# Fitting a nanobody to a helical face of Holliday junction resolvase

This site on the Holliday junction resolvase from Beggiatoa poses a problem of mixed chemistry. Exposed leucine and isoleucine side chains lie beside asparagines and charged residues on a mostly helical surface, bordered by a loop. A binder has to cover the greasy parts without leaving polar neighbours cut off from both water and hydrogen-bond partners.

Target sequence: MQRISQKIIGVPYGKTKDEIGQLLLRNWQNAIVEQTKNLPKIKGVCVLKLNFLLPADKFPARFPYGPDLEGLIGRVMDSLNSTIFSEVAGGHSCIMSLSVKKTKVPSDKEAGVWLEILTLDS

Starting nanobody (VHH): QVQLVESGGGLVQAGDSLRLSCAASGRTDDIRSMGWFRQAPGKERERVASIFVINGKTDYADSVKGRFTISRDNAKRTLYLQMNTLKPEDTAVYYCAAATLYSIGYWGQGTQVTVSS

Computed backbone of the complex, before any changes:
Amino acid sequence: MQRISQKIIGVPYGKTKDEIGQLLLRNWQNAIVEQTKNLPKIKGVCVLKLNFLLPADKFPARFPYGPDLEGLIGRVMDSLNSTIFSEVAGGHSCIMSLSVKKTKVPSDKEAGVWLEILTLDS
Amino acid sequence: QVQLVESGGGLVQAGDSLRLSCAASGRTDDIRSMGWFRQAPGKERERVASIFVINGKTDYADSVKGRFTISRDNAKRTLYLQMNTLKPEDTAVYYCAAATLYSIGYWGQGTQVTVSS
Repeated sequence: MQRISQKIIGVPYGKTKDEIGQLLLRNWQNAIVEQTKNLPKIKGVCVLKLNFLLPADKFPARFPYGPDLEGLIGRVMDSLNSTIFSEVAGGHSCIMSLSVKKTKVPSDKEAGVWLEILTLDS
Repeated sequence: QVQLVESGGGLVQAGDSLRLSCAASGRTDDIRSMGWFRQAPGKERERVASIFVINGKTDYADSVKGRFTISRDNAKRTLYLQMNTLKPEDTAVYYCAAATLYSIGYWGQGTQVTVSS
């Protein structure tokens, strides 16, 4: 019934042990909240697709290497629980199917995550 | 471009208070967060405190929680760090930093804080 498609702009971060990296991770989490706070709230079960757009020059690993998907997903879910999943019991537990990939992009200006959500009729 | 200028450092005794200031000038509209970092001799630079510009949320390193307070005066474009109950372990050069969506884009020159026992 409902379809949401949104690019969230910013450099994605997953986990960091670096003190400077912790500031950038907080910026990323806040960017997710600010860019999703006005999107429609999910009320029931859904399918979620994430495409992380990772700038090559910000990560030391060669393509497709980079931040672990588990960490990247966790930061997005933590943030979305306070916005688009804030009105469904259990937050992001309403996701019935999750598809995730990493895509290398040339620079910071292309960086972000494409968010696609399809709600299932219930 | 953005310039950051720190002030307020100095030599104090353990238990004293200091307030650091960081004046921001230039084109600040891309700034999303600001913070204080410190570096002691022979150590890596570490995060002390940060503040997110749009909503005022703050974050502190465990070693300074309850003793330090970060704040920002939006009208004056000035960041502050109130440092109470200073310890010799707080001795370092303190740096103001400003971050965009993409990276830490701007650093100040640093101000020395020295806490004697």

All structures and binding outcomes here are computational estimates, and none has been measured. Numbering runs sequentially along each chain, not by an antibody scheme. Every replacement is in the binder, and each variant is compared with the parent sequence, meaning the best design so far.

## 1. Y102K

Binder Tyr102, in CDR3, rests against target Val11 and Asp108. With lysine in its place, the variant is a poorer predicted binder. No reliable pose emerges, but a possible charge pair with Asp108 apparently cannot make up for the ring.

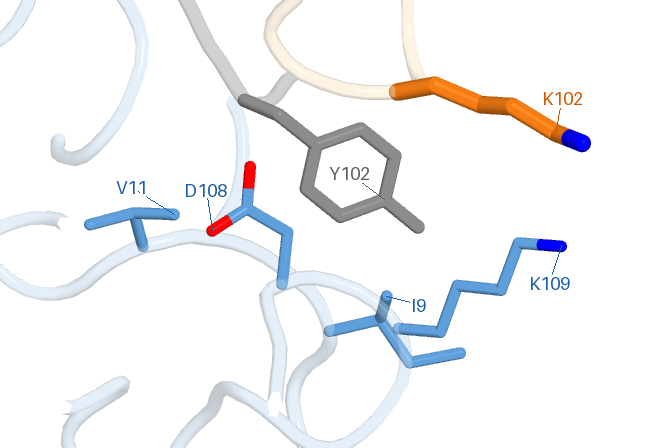
Y102K overlaid on the parent's pose near target Val11, Asp108 and Lys109, with the old side chain gray, the new one orange and target residues blue. Each close-up shows one of several predicted models, with close polar atoms joined by dashes; a bond that most other predictions lack is treated as absent in the text.

## 2. S33D

Aspartate replaces CDR1 Ser33, which hydrogen-bonds to target Asn27. The result is a poorer predicted binder whose placement is uncertain. A carboxylate is probably more costly than a neutral hydroxyl to bury here.

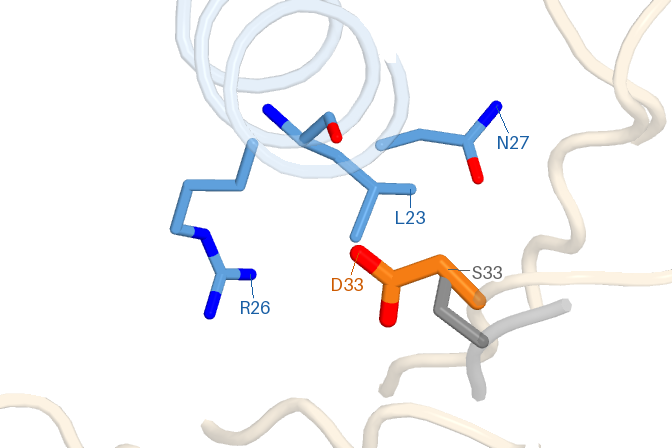
S33D beside target Leu23, Arg26 and Asn27.

## 3. S33T + I54K + A99N

In the parent sequence, Ser33 bonds to target Asn27, CDR2 Ile54 lies against target Glu34, and CDR3 Ala99 grazes target Leu23 and Asn27. Replacing all three gives a poorer predicted binder. The complex cannot be modelled with confidence, and no single replacement can be blamed.

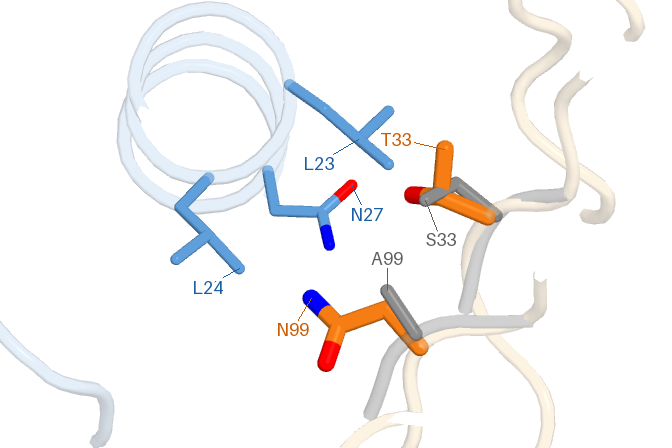
S33T + A99N overlaid on the parent's pose near target Leu23, Leu24 and Asn27.

## 4. Y102Q

Glutamine puts a neutral amide where binder Tyr102 meets target Val11 and Asp108. This variant is a poorer predicted binder, with no dependable pose. Since charged and neutral flexible side chains both fall short, the broad aromatic surface is probably what matters.

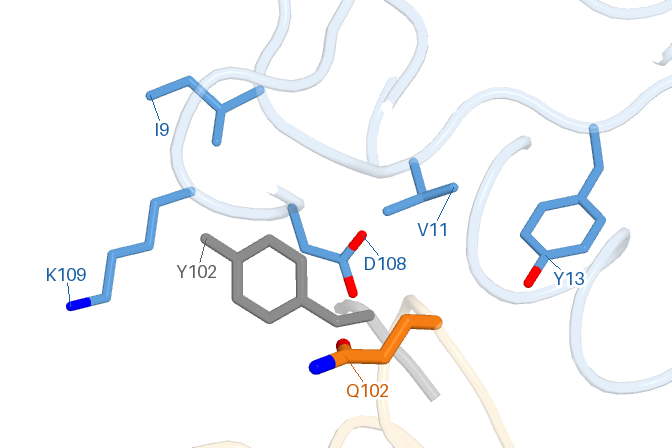
Y102Q with target Val11, Tyr13, Asp108 and Lys109.

## 5. F52Y

CDR2 Phe52 lies against target Asn30, and tyrosine adds a hydroxyl to its ring. The variant is a far better predicted binder and becomes the parent sequence.

Tyr52 keeps the Asn30 contact and reaches target Glu34, touching it and forming a hydrogen bond. Binder Ser33, Arg47 and Ser50 settle against target Asn27, Gln22 and Leu23 respectively, although Arg47 loses its salt bridge to target Glu19. The gain may come from both the added polar contact and closer seating along the helix.

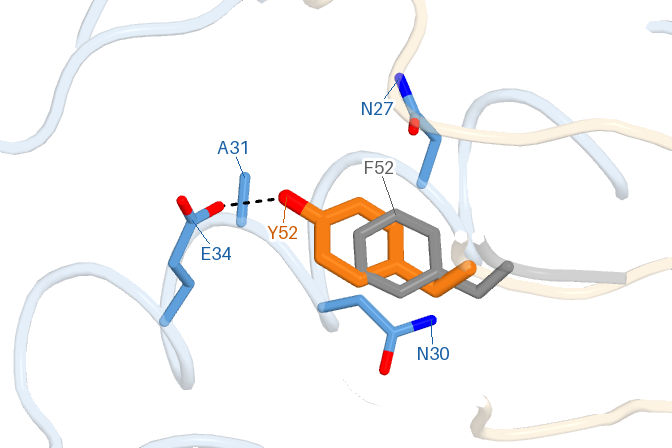
F52Y with target Asn27, Asn30, Ala31 and Glu34.

## 6. A99V

Valine enlarges binder Ala99, which only brushes target Leu23, Leu24 and Asn27. A poorer predicted binder results. Val99 contacts all three and target Ile20, but binder Glu46, Arg47 and Ser50 lose their contacts with target Glu19, Gln22 and Leu23. Extra bulk here may lift neighbouring parts of the binder off the helix.

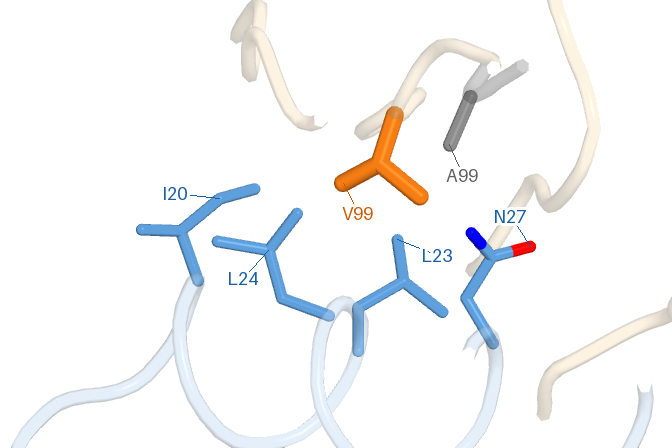
A99V among target Ile20, Leu23, Leu24 and Asn27.

## 7. S103L

CDR3 Ser103 makes marginal contact with target Leu24 and Lys58. Leucine makes the design a far poorer predicted binder. It reaches target Val11, Tyr13 and Leu24, while framework Glu46 and Arg47 lose packing against target Glu19, and Arg47 also leaves target Gln22. The larger side chain seems to fit only at the framework's expense.

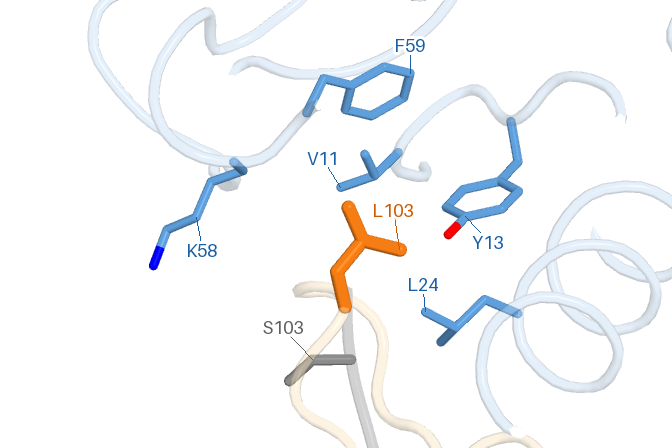
S103L with target Val11, Tyr13, Leu24 and Lys58.

## 8. A99K

Lysine replaces binder Ala99, at the edge of contact with target Leu23, Leu24 and Asn27. The variant is a far poorer predicted binder and has no trustworthy pose. A long, charged side chain probably finds neither room nor a counter-charge beside the leucines.

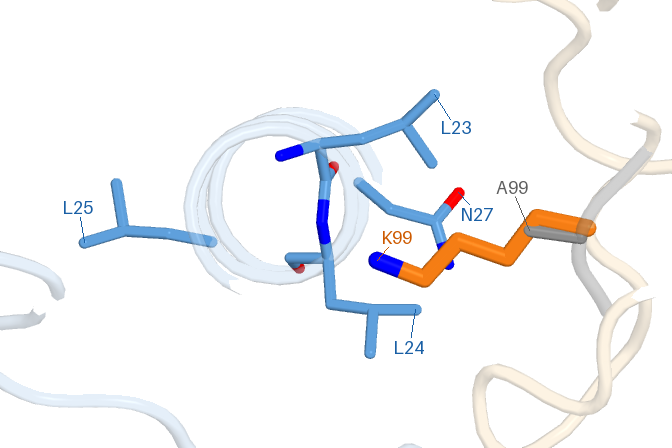
A99K overlaid on the parent's pose near target Leu23, Leu24 and Asn27.

## 9. D59Y

CDR2 Asp59 lies against target Arg26 and forms a salt bridge with it. Tyrosine here yields a far poorer predicted binder. The ring still touches Arg26 and gains a hydrogen bond to target Asn30, but the charge pair is gone, as is the packing of binder Ser33 against target Asn27. Neutral contacts seem a weak substitute for an acid opposite this arginine.

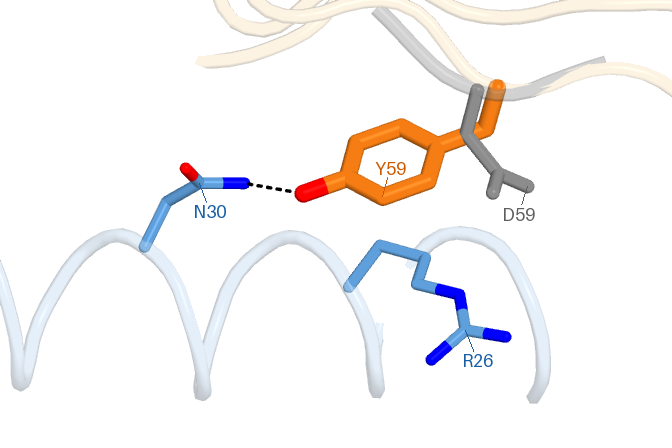
D59Y with target Arg26 and Asn30.

## 10. I104D

Aspartate replaces CDR3 Ile104, which covers target Ile20, Leu23 and Leu24. This is a far poorer predicted binder. Asp104 retains only a faint contact with Leu24, and framework Phe37 loses Ile20. The likely cause is that a carboxylate prefers water and leaves the hydrophobic patch poorly covered.

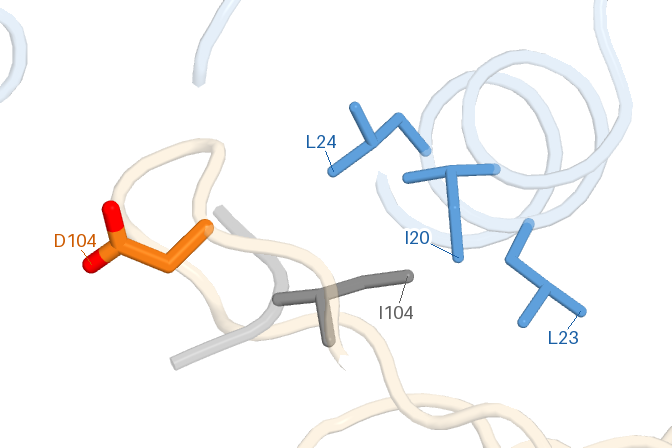
I104D beside target Ile20, Leu23 and Leu24.

## 11. G35Y + S50V + L101V

CDR1 Gly35 just reaches target Leu23, CDR2 Ser50 rests against that same leucine, and CDR3 Leu101 shares a backbone-to-backbone hydrogen bond with target Val11. Together the replacements produce a far poorer predicted binder, without a credible pose. Crowding from a tyrosine in place of glycine is plausible, but the three effects cannot be separated.

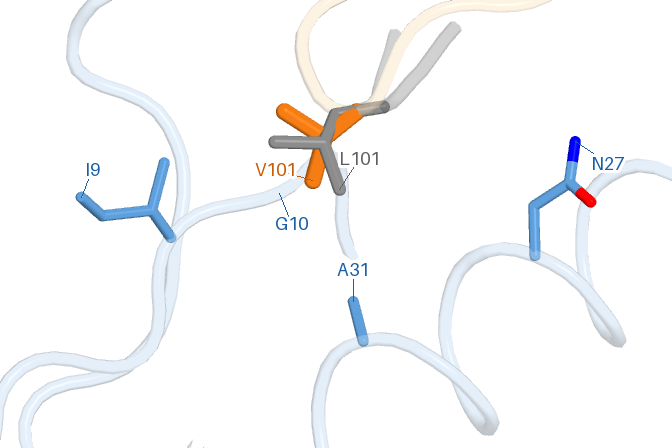
L101V with target Ile9, Gly10, Asn27 and Ala31.

## 12. Y52A

Alanine removes the ring of binder Tyr52, which contacts target Asn30 and hydrogen-bonds to target Glu34. The design becomes a far poorer predicted binder. Ala52 hardly reaches Asn30, and the packing that binder Ser33, Arg47 and Ser50 gain with F52Y disappears. This supports the idea that tyrosine helps seat the wider interface.

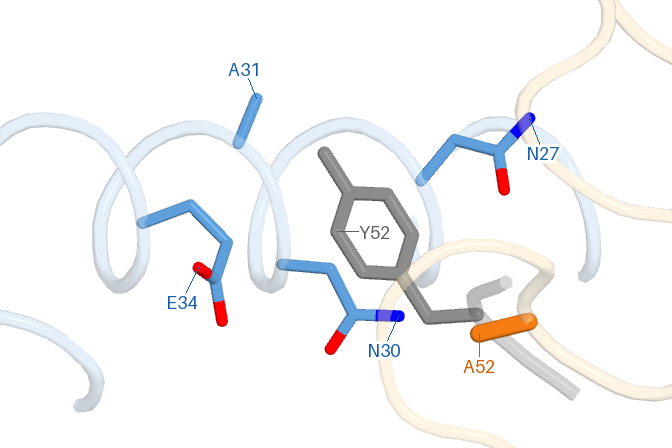
Y52A with target Asn27, Asn30, Ala31 and Glu34.

## 13. S33T + I54L + L101I

Binder Ser33 touches and bonds to target Asn27, Ile54 meets target Glu34, and the Leu101 backbone bonds to target Val11. With all three replaced, the variant is a better predicted binder and is carried forward as the parent sequence.

Thr33 keeps the hydrogen bond and adds target Leu23, Leu54 stays on Glu34, and Ile101 lies against target Ile9, Gly10 and Ala31. Binder Tyr102 gains target Lys109, while Tyr52 loses its contact and bond with Glu34, so that bond appears dispensable. Modest changes of shape that preserve chemistry probably improve the fit, though the credit belongs to the set.

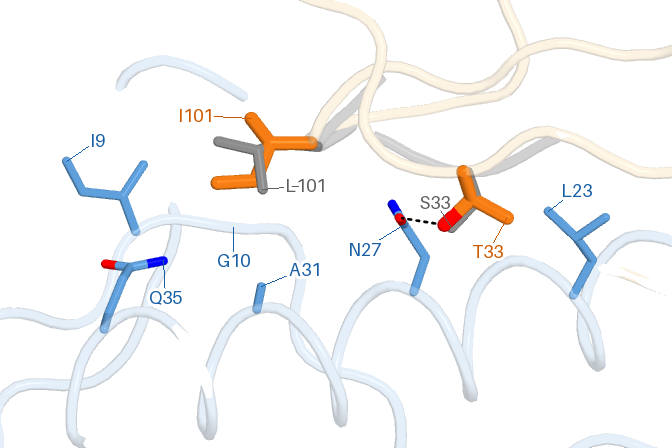
S33T + L101I with target Ile9, Gly10, Leu23, Asn27 and Ala31.

## 14. Y52Q + T100G + I104V

Binder Tyr52 now rests on target Asn30, CDR3 Thr100 makes a backbone hydrogen bond with target Asn27, and Ile104 spans target Ile20, Leu23 and Leu24. The combined replacements give a far poorer predicted binder.

Gln52 and Gly100 keep their predecessors' contacts, but Val104 only skims Leu24. The pose shifts, and framework Phe37 loses Ile20. Reduced hydrophobic cover would echo I104D, although losing the ring or loosening the loop may also contribute.

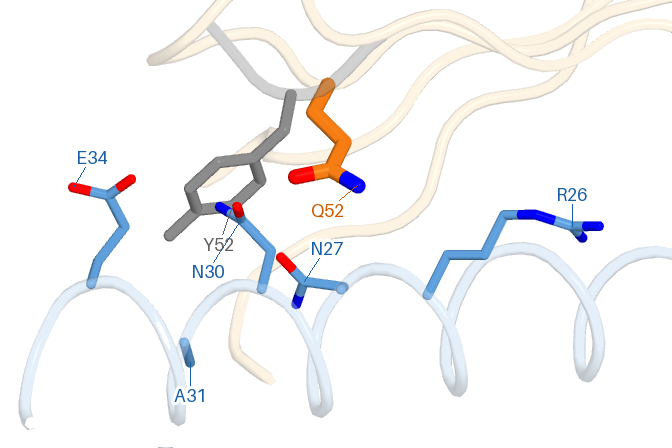
Y52Q with target Arg26, Asn27, Asn30 and Glu34.

## 15. G105L

Leucine replaces CDR3 Gly105, which has no consistent contact with the target. The outcome is a better predicted binder, which becomes the parent sequence.

Leu105 only brushes target Ile20 and Leu23, so its own contacts explain little. Binder Ser103 gains target Val11 and Tyr13, while binder Arg47 and Ser50 lose packing around target Gln22 and Leu23. Replacing a flexible glycine may favor a CDR3 shape that better meets the target's loop.

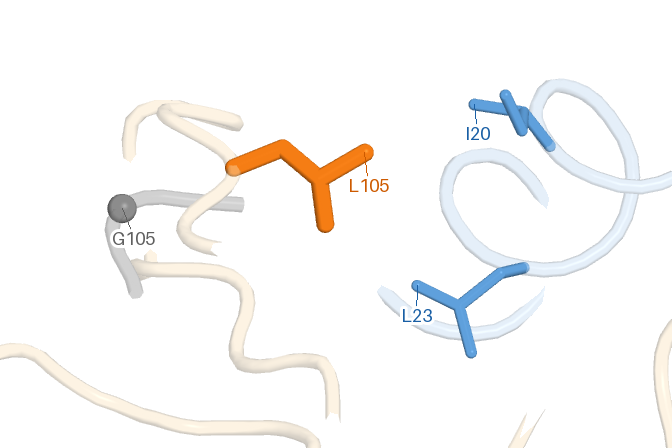
G105L near target Ile20 and Leu23.

## 16. S103V

Binder Ser103 now sits against target Val11, Tyr13 and Lys58. With valine there, the variant is a far poorer predicted binder. Val103 keeps Val11 and picks up target Leu24, but loses Tyr13 and Lys58. Taken with S103L, this suggests that a small polar side chain suits the spot better than a hydrophobic one.

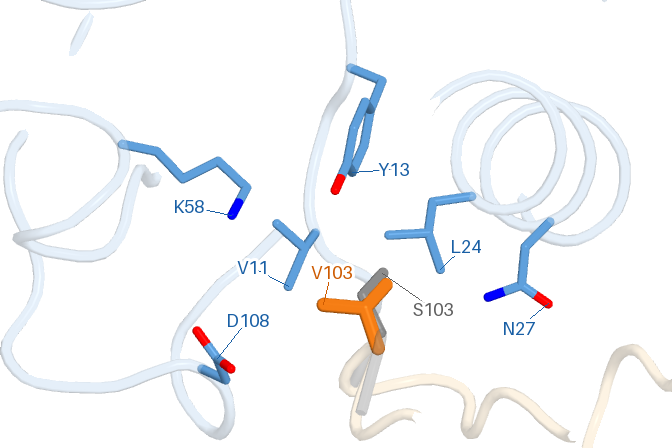
S103V with target Val11, Tyr13, Leu24 and Lys58.

## 17. K57Y

Tyrosine replaces CDR2 Lys57, which scarcely reaches target Asn30. The variant is a comparable predicted binder, and the parent sequence stays. Tyr57 makes only glancing contact with target Asn30 and Val33, and binder Arg47 regains its salt bridge to target Glu19. The position is probably too peripheral to matter much.

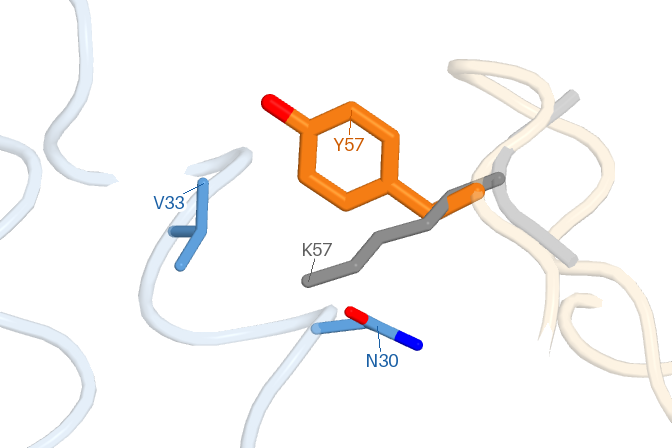
K57Y near target Asn30 and Val33.

## The resulting design

The best design is variant 15, which carries S33T + F52Y + I54L + L101I + G105L. It is a far better predicted binder than the starting nanobody, and its interface is modelled with confidence.

Final sequence: QVQLVESGGGLVQAGDSLRLSCAASGRTDDIRTMGWFRQAPGKERERVASIYVLNGKTDYADSVKGRFTISRDNAKRTLYLQMNTLKPEDTAVYYCAAATIYSILYWGQGTQVTVSS

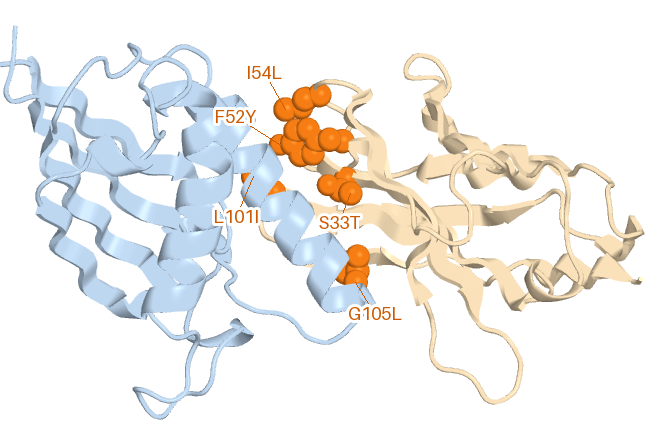
The final complex, with the target pale blue, the binder pale orange and side chains that differ from the start as orange spheres.

## What this target wants from a binder

Along the polar side of the helix, the predictions favor matched partners: tyrosine at binder position 52 over target Asn30 and Glu34, aspartate at 59 opposite target Arg26, and a small hydroxyl side chain at 33 for target Asn27. Binder Thr100 adds a backbone hydrogen bond to that asparagine. Aliphatic residues at binder positions 54 and 101 meet target Glu34 and Ile9.

The hydrophobic patch at target Ile20, Leu23 and Leu24 is best met with nonpolar cover. Framework Phe37 and Trp107 supply some, with binder Glu46 and Arg47 alongside on target Glu19. Isoleucine is favored at binder position 104, although it is not a main contact in the final model. Elsewhere in CDR3, the predictions prefer alanine at 99, an aromatic ring at 102, serine at 103 and leucine over glycine at 105.

They argue against adding bulk at binder positions 99 and 103, placing an acid at 33 or 104, removing the rings at 52 and 102, or giving up the charge at 59. A replacement that gains contacts of its own can still give a poorer predicted binder when others are lost across the interface.